Fitting a nanobody to a lipocalin-like protein

How can a binder meet acidic side chains, which are costly to strip of water, while also covering nonpolar residues on neighbouring strands? This is the problem posed by a site on a lipocalin-like domain-containing protein from unclassified Flavobacteriales.

Target sequence: MKKLLYLFLAVSFIFTACKKEQGCTDAIATNYNADAEEDDGSCAFSITGGSWITQSIEQSGNMTVSMMGIPIIDSVINYTETNADSLDPYKLTFEDDNTYTEHDQLNTEVESGTWSISGDVLTVNTPDTTLSLTLNTLNKDNLSMTINIIESGTEDGITFDINIDQKVNANRQW

Starting nanobody: QVQLVESGGGLVQAEGSLRLSCLVSGDTFFFSKFGWYRQAPGKQREFVARISYKGTTVYADSVRGRFTISKDNSKKTLYLQMGSLQPEDTAVYYCRLSFFGGYWGQGTQVTVSS

Computed backbone of the complex, before any changes:
């Protein structure tokens, strides 16, 4: 009787010790669970909070420029910019009121507008354009986003065609 | 290797006009967004005007209606036509190129006397 009771209590304590509440333990995550005892890797983070400092910009694709139908540029692009002085965009700030700003390396505001996210698509509206970017990574410290830039046109006898994938990789600065 | 060279600054009387130029080296001119910025003594550098590679323009409120940004693709040159100049327009004016990176010229001084 006493030996069976000790075995039952020991088994009960083992099962109780193995059942820790799982969830997001990071208080700055959007899905923070204050009751979670173990992090289960589910933490999600807003694009807002701090600023994003670009670390690299990957560019690949094609561009052509023609004058009166004669090609003057016909280039395959495969280039990654990592020089901090040349990065553009450089510092990106997204606010909870859906405003957006960019600052350059001298902290000059070089762009402003509004933003929204639907699924994995970030939409940025500026005075001169609307951009749709695919969010590849958005976590506590890392943002990666891709835009396909497809443009063509003719101005002053110059015809241009571009089809460029641009991937921005940035780190959060709180 | 992109180089931006501003010119056309100088001393002008109030209500006068001035045209700034920015000569751009390299093949990136045709794909680039261009802007003019200015820095007055003791102030931060501020936006003046920009033009997209498609020709869409945006102006700071303080210069709208007085300044005109334009470009000449055949000359690889960016322009800022400044009219109705006032003493508060006194600054060093910088051209900026952006698309495959952000690049600045060295600046040109504009001084507007009363």
């Amino acid at each position: 009787m006493k030996k069976l009771l000790y075995l039952f209590l020991a088994v009960s304590f083992i099962f109780t010790a193995c059942k820790k509440e799982q969830g997001c333990t990071d208080a700055i995550a959007t899905n923070y669970n204050a009751d979670a005892e173990e992090d289960d890797g589910s933490c999600a983070f807003s694009i807002t909070g701090g600023s994003w400092i670009t670390q690299s910009i990957e560019q690949s694709g094609n561009m052509t420029v023609s004058m009166m139908g004669i090609p003057i540029i016909d280039s395959v692009i495969n280039y990654t910019e990592t020089n901090a002085d040349s990065l553009d965009p450089y510092k990106l700030t997204f606010e909870d009121d859906n405003t957006y700003t960019e600052h350059d390396q001298l902290n000059t505001e070089v762009e402003s507008g509004t933003w929204s996210i639907s699924g994995d698509v970030l939409t940025v509206n500026t005075p001169d354009t609307t951009l749709s970017l695919t969010l590849n990574t958005l976590n506590k410290d890392n943002l990666s986003m891709t835009i396909n830039i497809i443009e063509s046109g003719t101005e002053d006898g110059i015809t241009f065609d571009i089809n460029i994938d641009q991937k921005v990789n940035a780190n959060r600065q709180w | 290797q992109v180089q931006l060279v501003e010119s056309g600054g100088g001393l002008v009387q109030a209500e006068g006009s001035l045209r700034l130029s920015c000569l751009v080296s390299g093949d990136t001119f045709f794909f680039s967004k261009f802007g003019w910025y200015r820095q007055a003594p003791g102030k931060q550098r501020e936006f003046v005007a920009r033009i997209s590679y498609k020709g869409t323009t945006v102006y700071a409120d303080s210069v709208r209606g007085r300044f005109t940004i334009s470009k000449d693709n055949s000359k690889k040159t960016l322009y800022l036509q400044m009219g109705s100049l006032q003493p508060e327009d006194t600054a060093v004016y910088y051209c900026r190129l952006s698309f495959f990176g952000g690049y600045w010229g060295q600046g040109t001084q504009v001084t507007v006397s009363s």

All structures and outcomes here are computed predictions, not measurements. Each trial is compared with the parent, the best design so far. Numbering runs sequentially along each chain and follows no antibody scheme.

What does T56N+R96I do? Computed binding goes down sharply. In the parent, Thr56 in CDR2 rests against the target's Asp128, while Arg96 in CDR3 forms a salt bridge with target Asp88 and lies against Val110. Isoleucine cannot keep that charge pair, a plausible cost, but the variant has no reliable pose to confirm it.

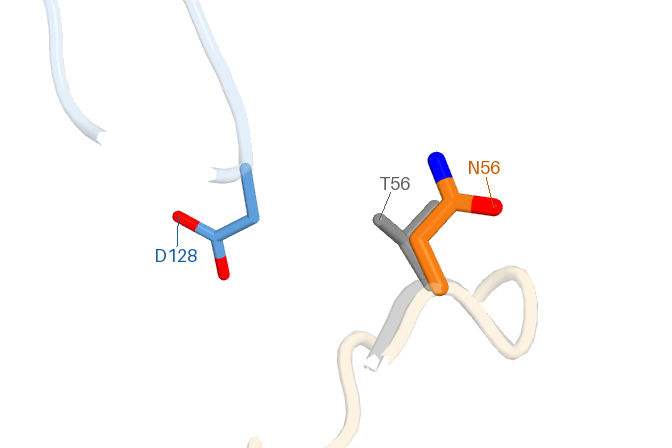
T56N laid onto the parent's pose near target Asp128, with the old side chain gray, the new one orange and the target blue. These views use one predicted model apiece and draw its polar contacts as dashes; the text goes by what most predictions agree on, which may be fewer bonds.

How does K54R+T56H+V58K, all in CDR2, compare? It comes out behind in the prediction. Arg54 preserves the salt bridge to target Glu151 and adds a hydrogen bond to the target's Ser152 backbone. However, His56 and Lys58 give up the packing on target Asp128 and Pro127. Added positive charge apparently needs a partner within reach.

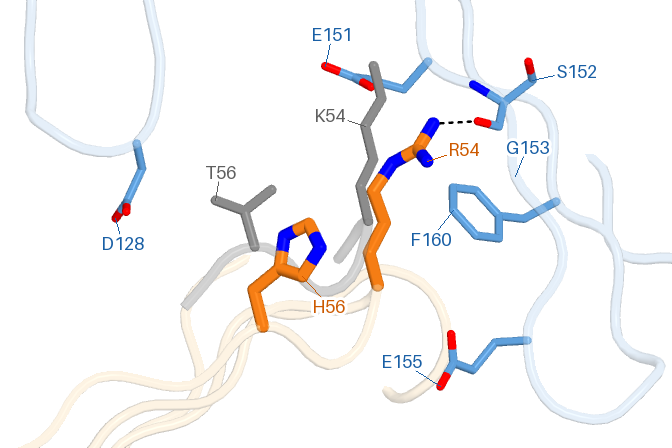
K54R+T56H with target Asp128, Glu151 and Ser152.

What happens with F31Y+R96H? The pair is predicted to be deleterious, and its pose is uncertain. The parent's Phe31 in CDR1 sits among target Met63, Val65, Phe160 and Ile162. A hydroxyl may be unwelcome there, while the shorter, mostly uncharged His96 is probably a poor partner for target Asp88.

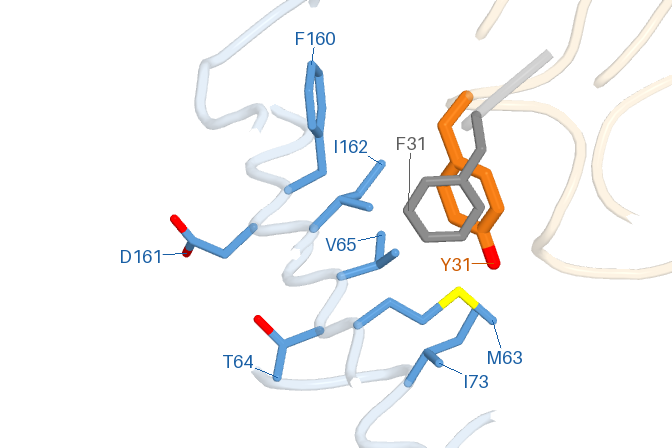
F31Y with target Met63, Val65, Phe160 and Ile162.

How does CDR3 take S98Y+F99Y+G101S? Computed binding goes down. In the parent, Ser98 hydrogen-bonds to target Asp88, while Phe99 and Gly101 only graze the surface. A bulky Tyr98 might disrupt that bond, though the variant cannot be placed with confidence.

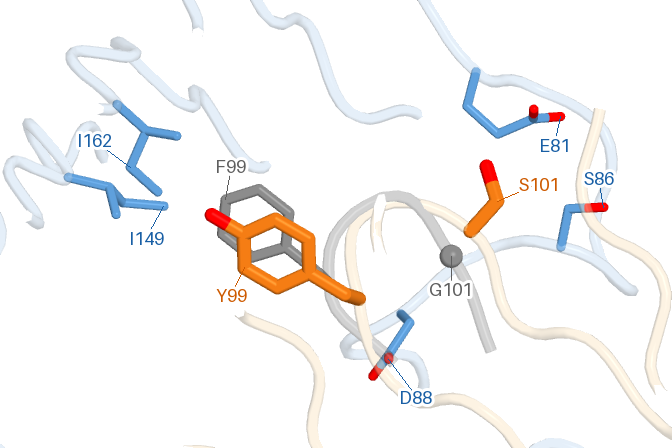
F99Y+G101S with target Ser86, Asp88 and Ile149.

And R96Y+G101D? This trial comes out far behind in the prediction, with no dependable pose. It removes the arginine paired with target Asp88 and puts a carboxylate where Gly101 skirts that same acid, so repulsion may replace attraction.

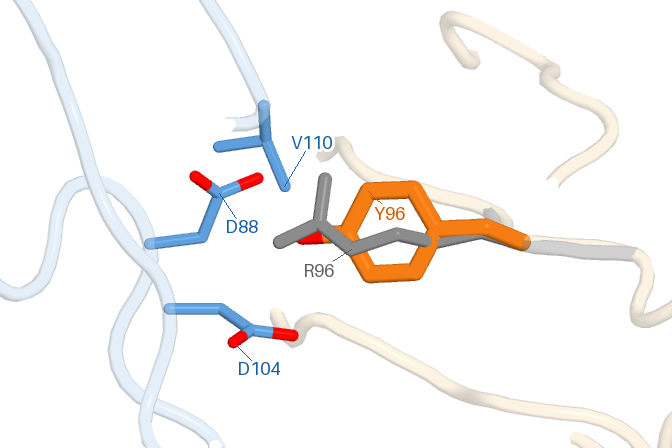
R96Y laid onto the parent's pose near target Asp88, Asp104 and Val110.

What follows from F30Y+V58I? It is predicted to be neutral, and the parent stays. Tyr30 in CDR1 keeps phenylalanine's contacts with target Val65 and Ile158 but loses Ile72 and Ile73. The larger Ile58 extends from target Pro127 to Asp128, while the binder's Thr56 loses its contact there.

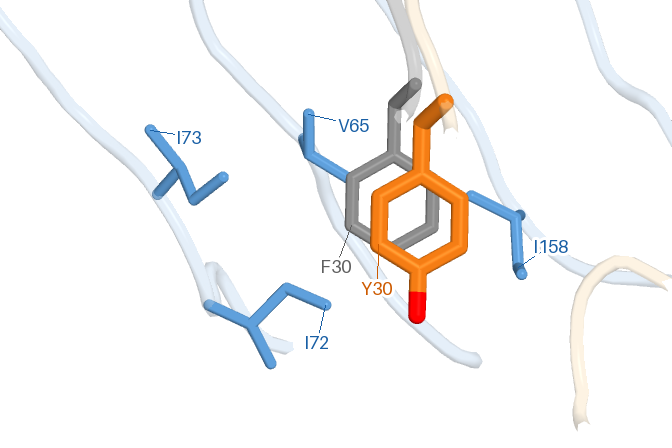
F30Y with target Val65, Ile72, Ile73 and Ile158.

What is the effect of Y53D+R96S? Computed binding goes down steeply. The parent's Tyr53 in CDR2 hydrogen-bonds to target Glu151 and leans on Phe160. Aspartate would set acid against acid, and Ser96 cannot form the salt bridge to target Asp88. Either could matter, as the pose is unresolved.

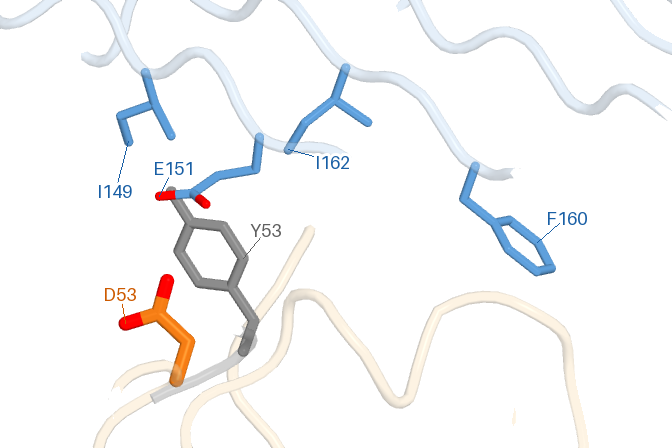
Y53D with target Glu151 and Phe160.

How does R96S+G102S fare? It is predicted to be deleterious, again without a trustworthy pose. The charge facing target Asp88 is removed, and serine may disturb the backbone hydrogen bond between CDR3's Gly102 and target Ser86.

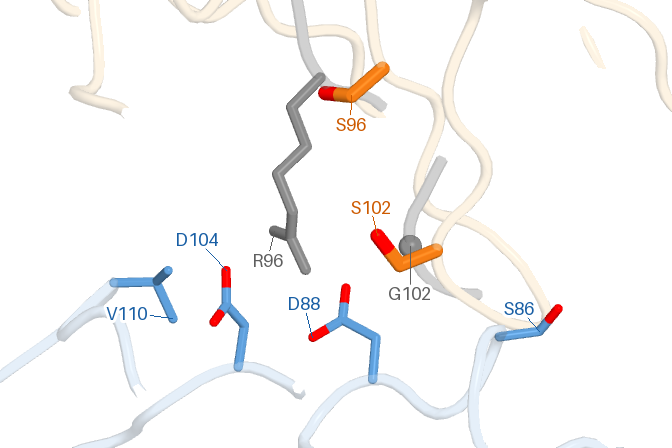
R96S+G102S with target Ser86, Asp88 and Val110.

What about F30Y+F34V? Computed binding goes up, and this design becomes the parent. Tyr30 contacts target Val65 and Ile158, as in its earlier trial. Position 34 in CDR1 has no lasting target contact before or after, but framework Tyr37 gains a hydrogen bond to the backbone of target Val110. Val34 may help indirectly, although neither substitution is tested alone.

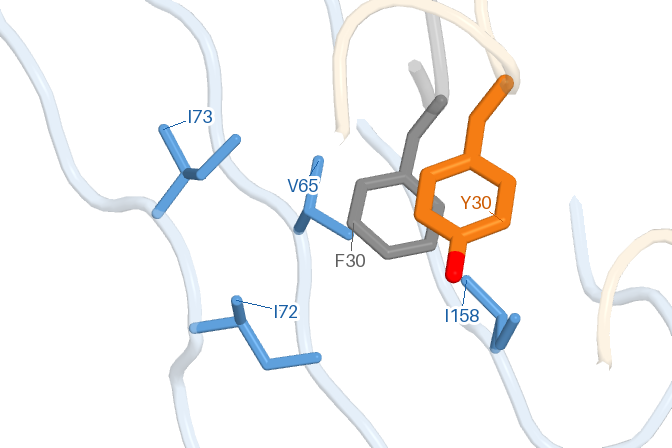
F30Y beside target Val65, Ile72, Ile73 and Ile158.

What does G55R+F99W+G101K bring? It comes out ahead in the prediction, and all three substitutions are carried forward. Where the glycines offer little or no contact, Arg55 in CDR2 forms a salt bridge with target Asp156, and Lys101 pairs with target Glu81, hydrogen-bonds to Tyr79 and lies along Ser86. Trp99 loses phenylalanine's packing on target Ile149, so the new charge pairs are the likelier explanation.

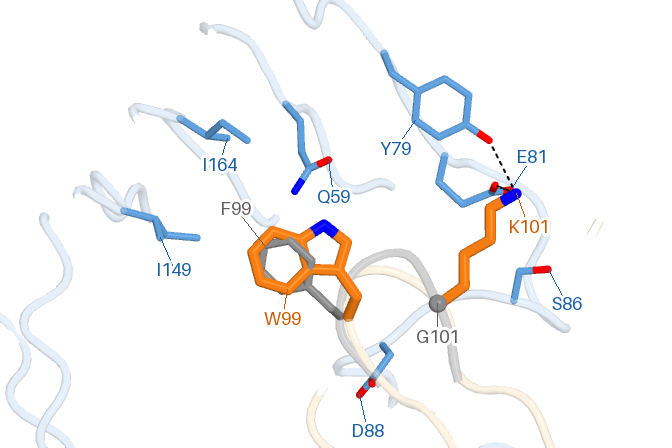
F99W+G101K with target Tyr79, Glu81, Ser86 and Ile149.

Does Y30F+F100Y make a difference? Computed binding goes down. Phe30 keeps target Ile158 but trades Met67 and Ile72 for Phe160. Tyr100 in CDR3 exchanges target Gln166 for Tyr79, retaining Gln59 and the backbone bond to Asp88. These swaps do not reveal which substitution is responsible.

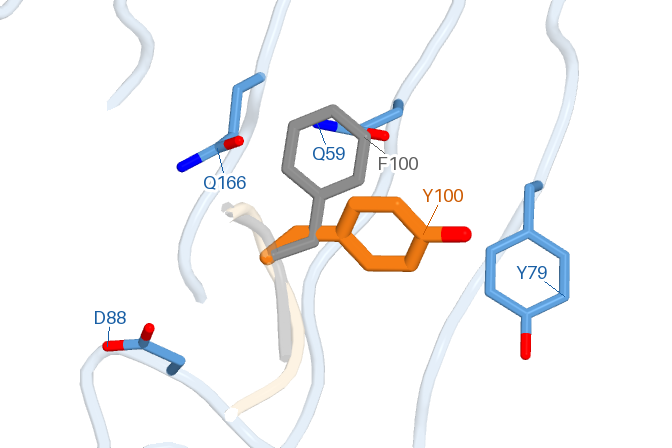
F100Y with target Gln59, Tyr79, Asp88 and Gln166.

Where does S32A+S52N+T57E lead? It is predicted to be beneficial and becomes the parent. Positions 32 in CDR1 and 57 in CDR2 still make no stable target contact, and Asn52 merely brushes target Asp128. The binder's Tyr37 regains its bond to target Val110, lost with G55R+F99W+G101K, but the new side chains' own contacts do not explain the gain.

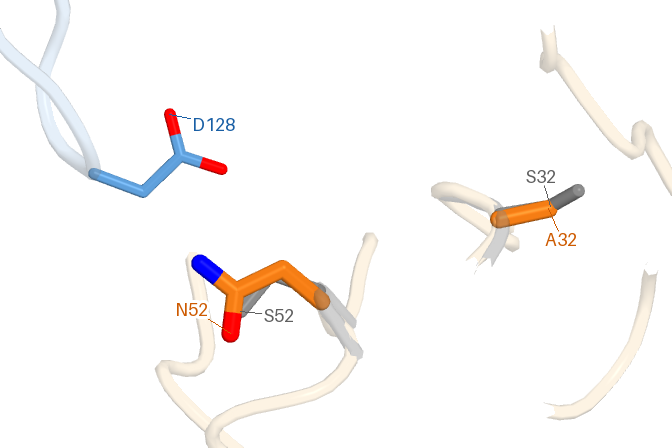
S32A+S52N with target Asp128.

What comes of R55N+K101G+G102A? Computed binding is about unchanged, so the parent is kept. The salt bridges from Arg55 to target Glu155 and Asp156, and from Lys101 to target Glu81, disappear. In possible compensation, Asn55 hydrogen-bonds to target Asp156, Ala102 meets target Asp88, and framework Arg45 pairs with target Asp104.

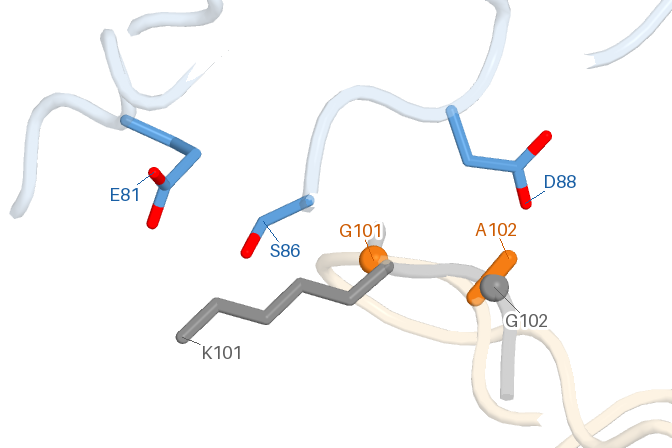
K101G+G102A with target Glu81, Ser86 and Asp88.

How does the design respond to D27P+F100S? The pair is predicted to be neutral and is not adopted. Pro27 in CDR1 touches target Ile73 just as aspartate does. Ser100 gives up packing on target Gln59 and the backbone bond to Asp88 but hydrogen-bonds to Tyr79, suggesting that a ring is not essential here.

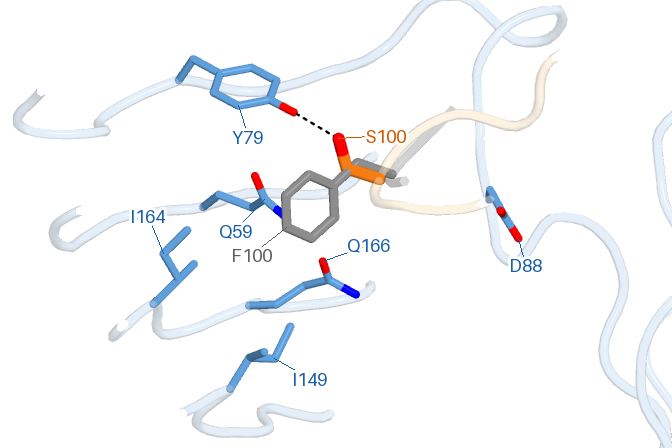
F100S with target Gln59, Tyr79 and Asp88.

What results from F31L+N52L+R96K? It comes out far behind in the prediction. Leu31 keeps target Val65 but shifts from Met63 and Ile73 to Phe160 and Ile162, and Leu52 puts a nonpolar group against target Asp128. Lys96 retains the salt bridge to target Asp88 yet loses the packing on Val110. Charge alone may not replace arginine, though the other substitutions could also account for the drop.

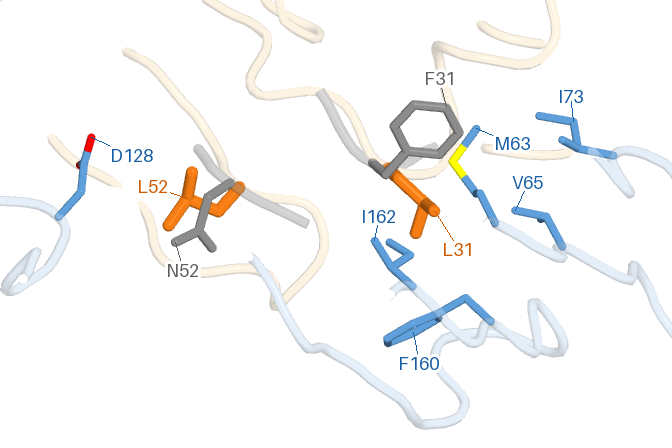
F31L+N52L with target Met63, Val65, Ile73 and Asp128.

And how does Y30K+F31H+Y53I compare? It is predicted to be strongly deleterious. Lys30 loses target Met67 and Ile72 and hardly reaches Ile158, while His31 leaves target Met63, Val65 and Ile73 for Phe160. Ile53 still touches target Phe160 but cannot hydrogen-bond to Glu151. Poorer cover of the nonpolar patch and the missing hydroxyl may both contribute.

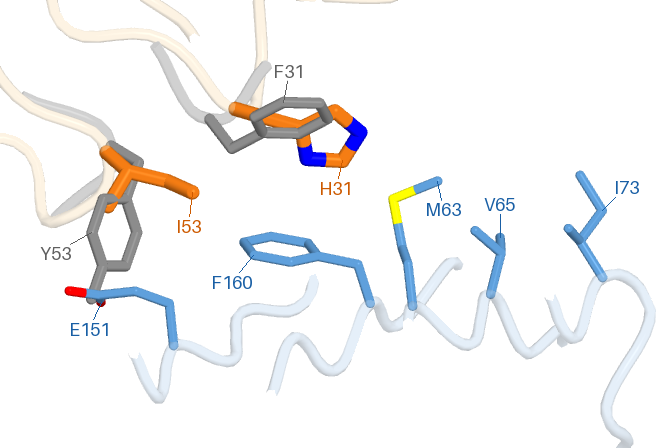
F31H+Y53I with target Met63, Val65, Glu151 and Phe160.

Which design is best overall? It carries F30Y+S32A+F34V+S52N+G55R+T57E+F99W+G101K and comes out far ahead of the start in the prediction, with a confidently modelled interface.

Final sequence: QVQLVESGGGLVQAEGSLRLSCLVSGDTFYFAKVGWYRQAPGKQREFVARINYKRTEVYADSVRGRFTISKDNSKKTLYLQMGSLQPEDTAVYYCRLSWFKGYWGQGTQVTVSS

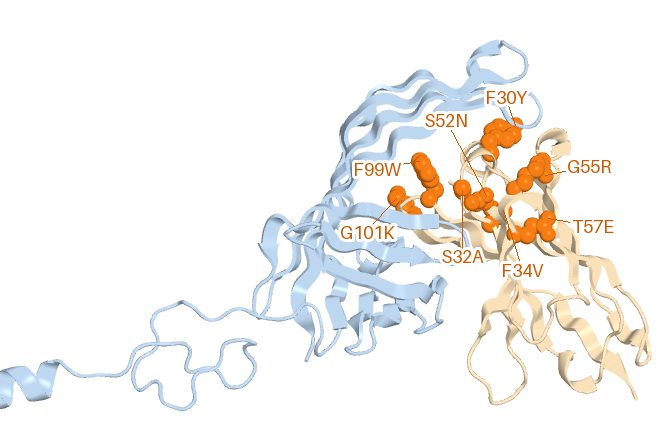
The final complex, with the target pale blue, the binder pale orange and side chains that differ from the start as orange spheres.

So what does this target want from a binder? The predictions favor positive side chains placed where they reach particular acids. Arg96 meets target Asp88 and Val110, and every trial replacing it falls behind, although always alongside other substitutions. The binder's Lys33 and Arg50, never varied, pair with target Glu111, Arg50 also with target Asp128, and Lys54 with target Glu151. Arg55 and Lys101 extend this pattern, though other contacts seem able to stand in for theirs.

The predictions also favor aromatic rings over the nonpolar strands: Tyr30 on target Met67, Ile72 and Ile158, and Phe31 on target Met63, Val65 and Ile73. Tyr53 serves both chemistries, with its ring on target Phe160 and a hydrogen bond to Glu151, while the small, polar Ser98 suits target Asp88. Binder positions 27 and 100 appear more tolerant. The changes to avoid, as far as these combined substitutions show, are losing Arg96, facing target acids with binder acids, crowding position 98, and replacing the rings at 30, 31 and 53 with charged or aliphatic side chains.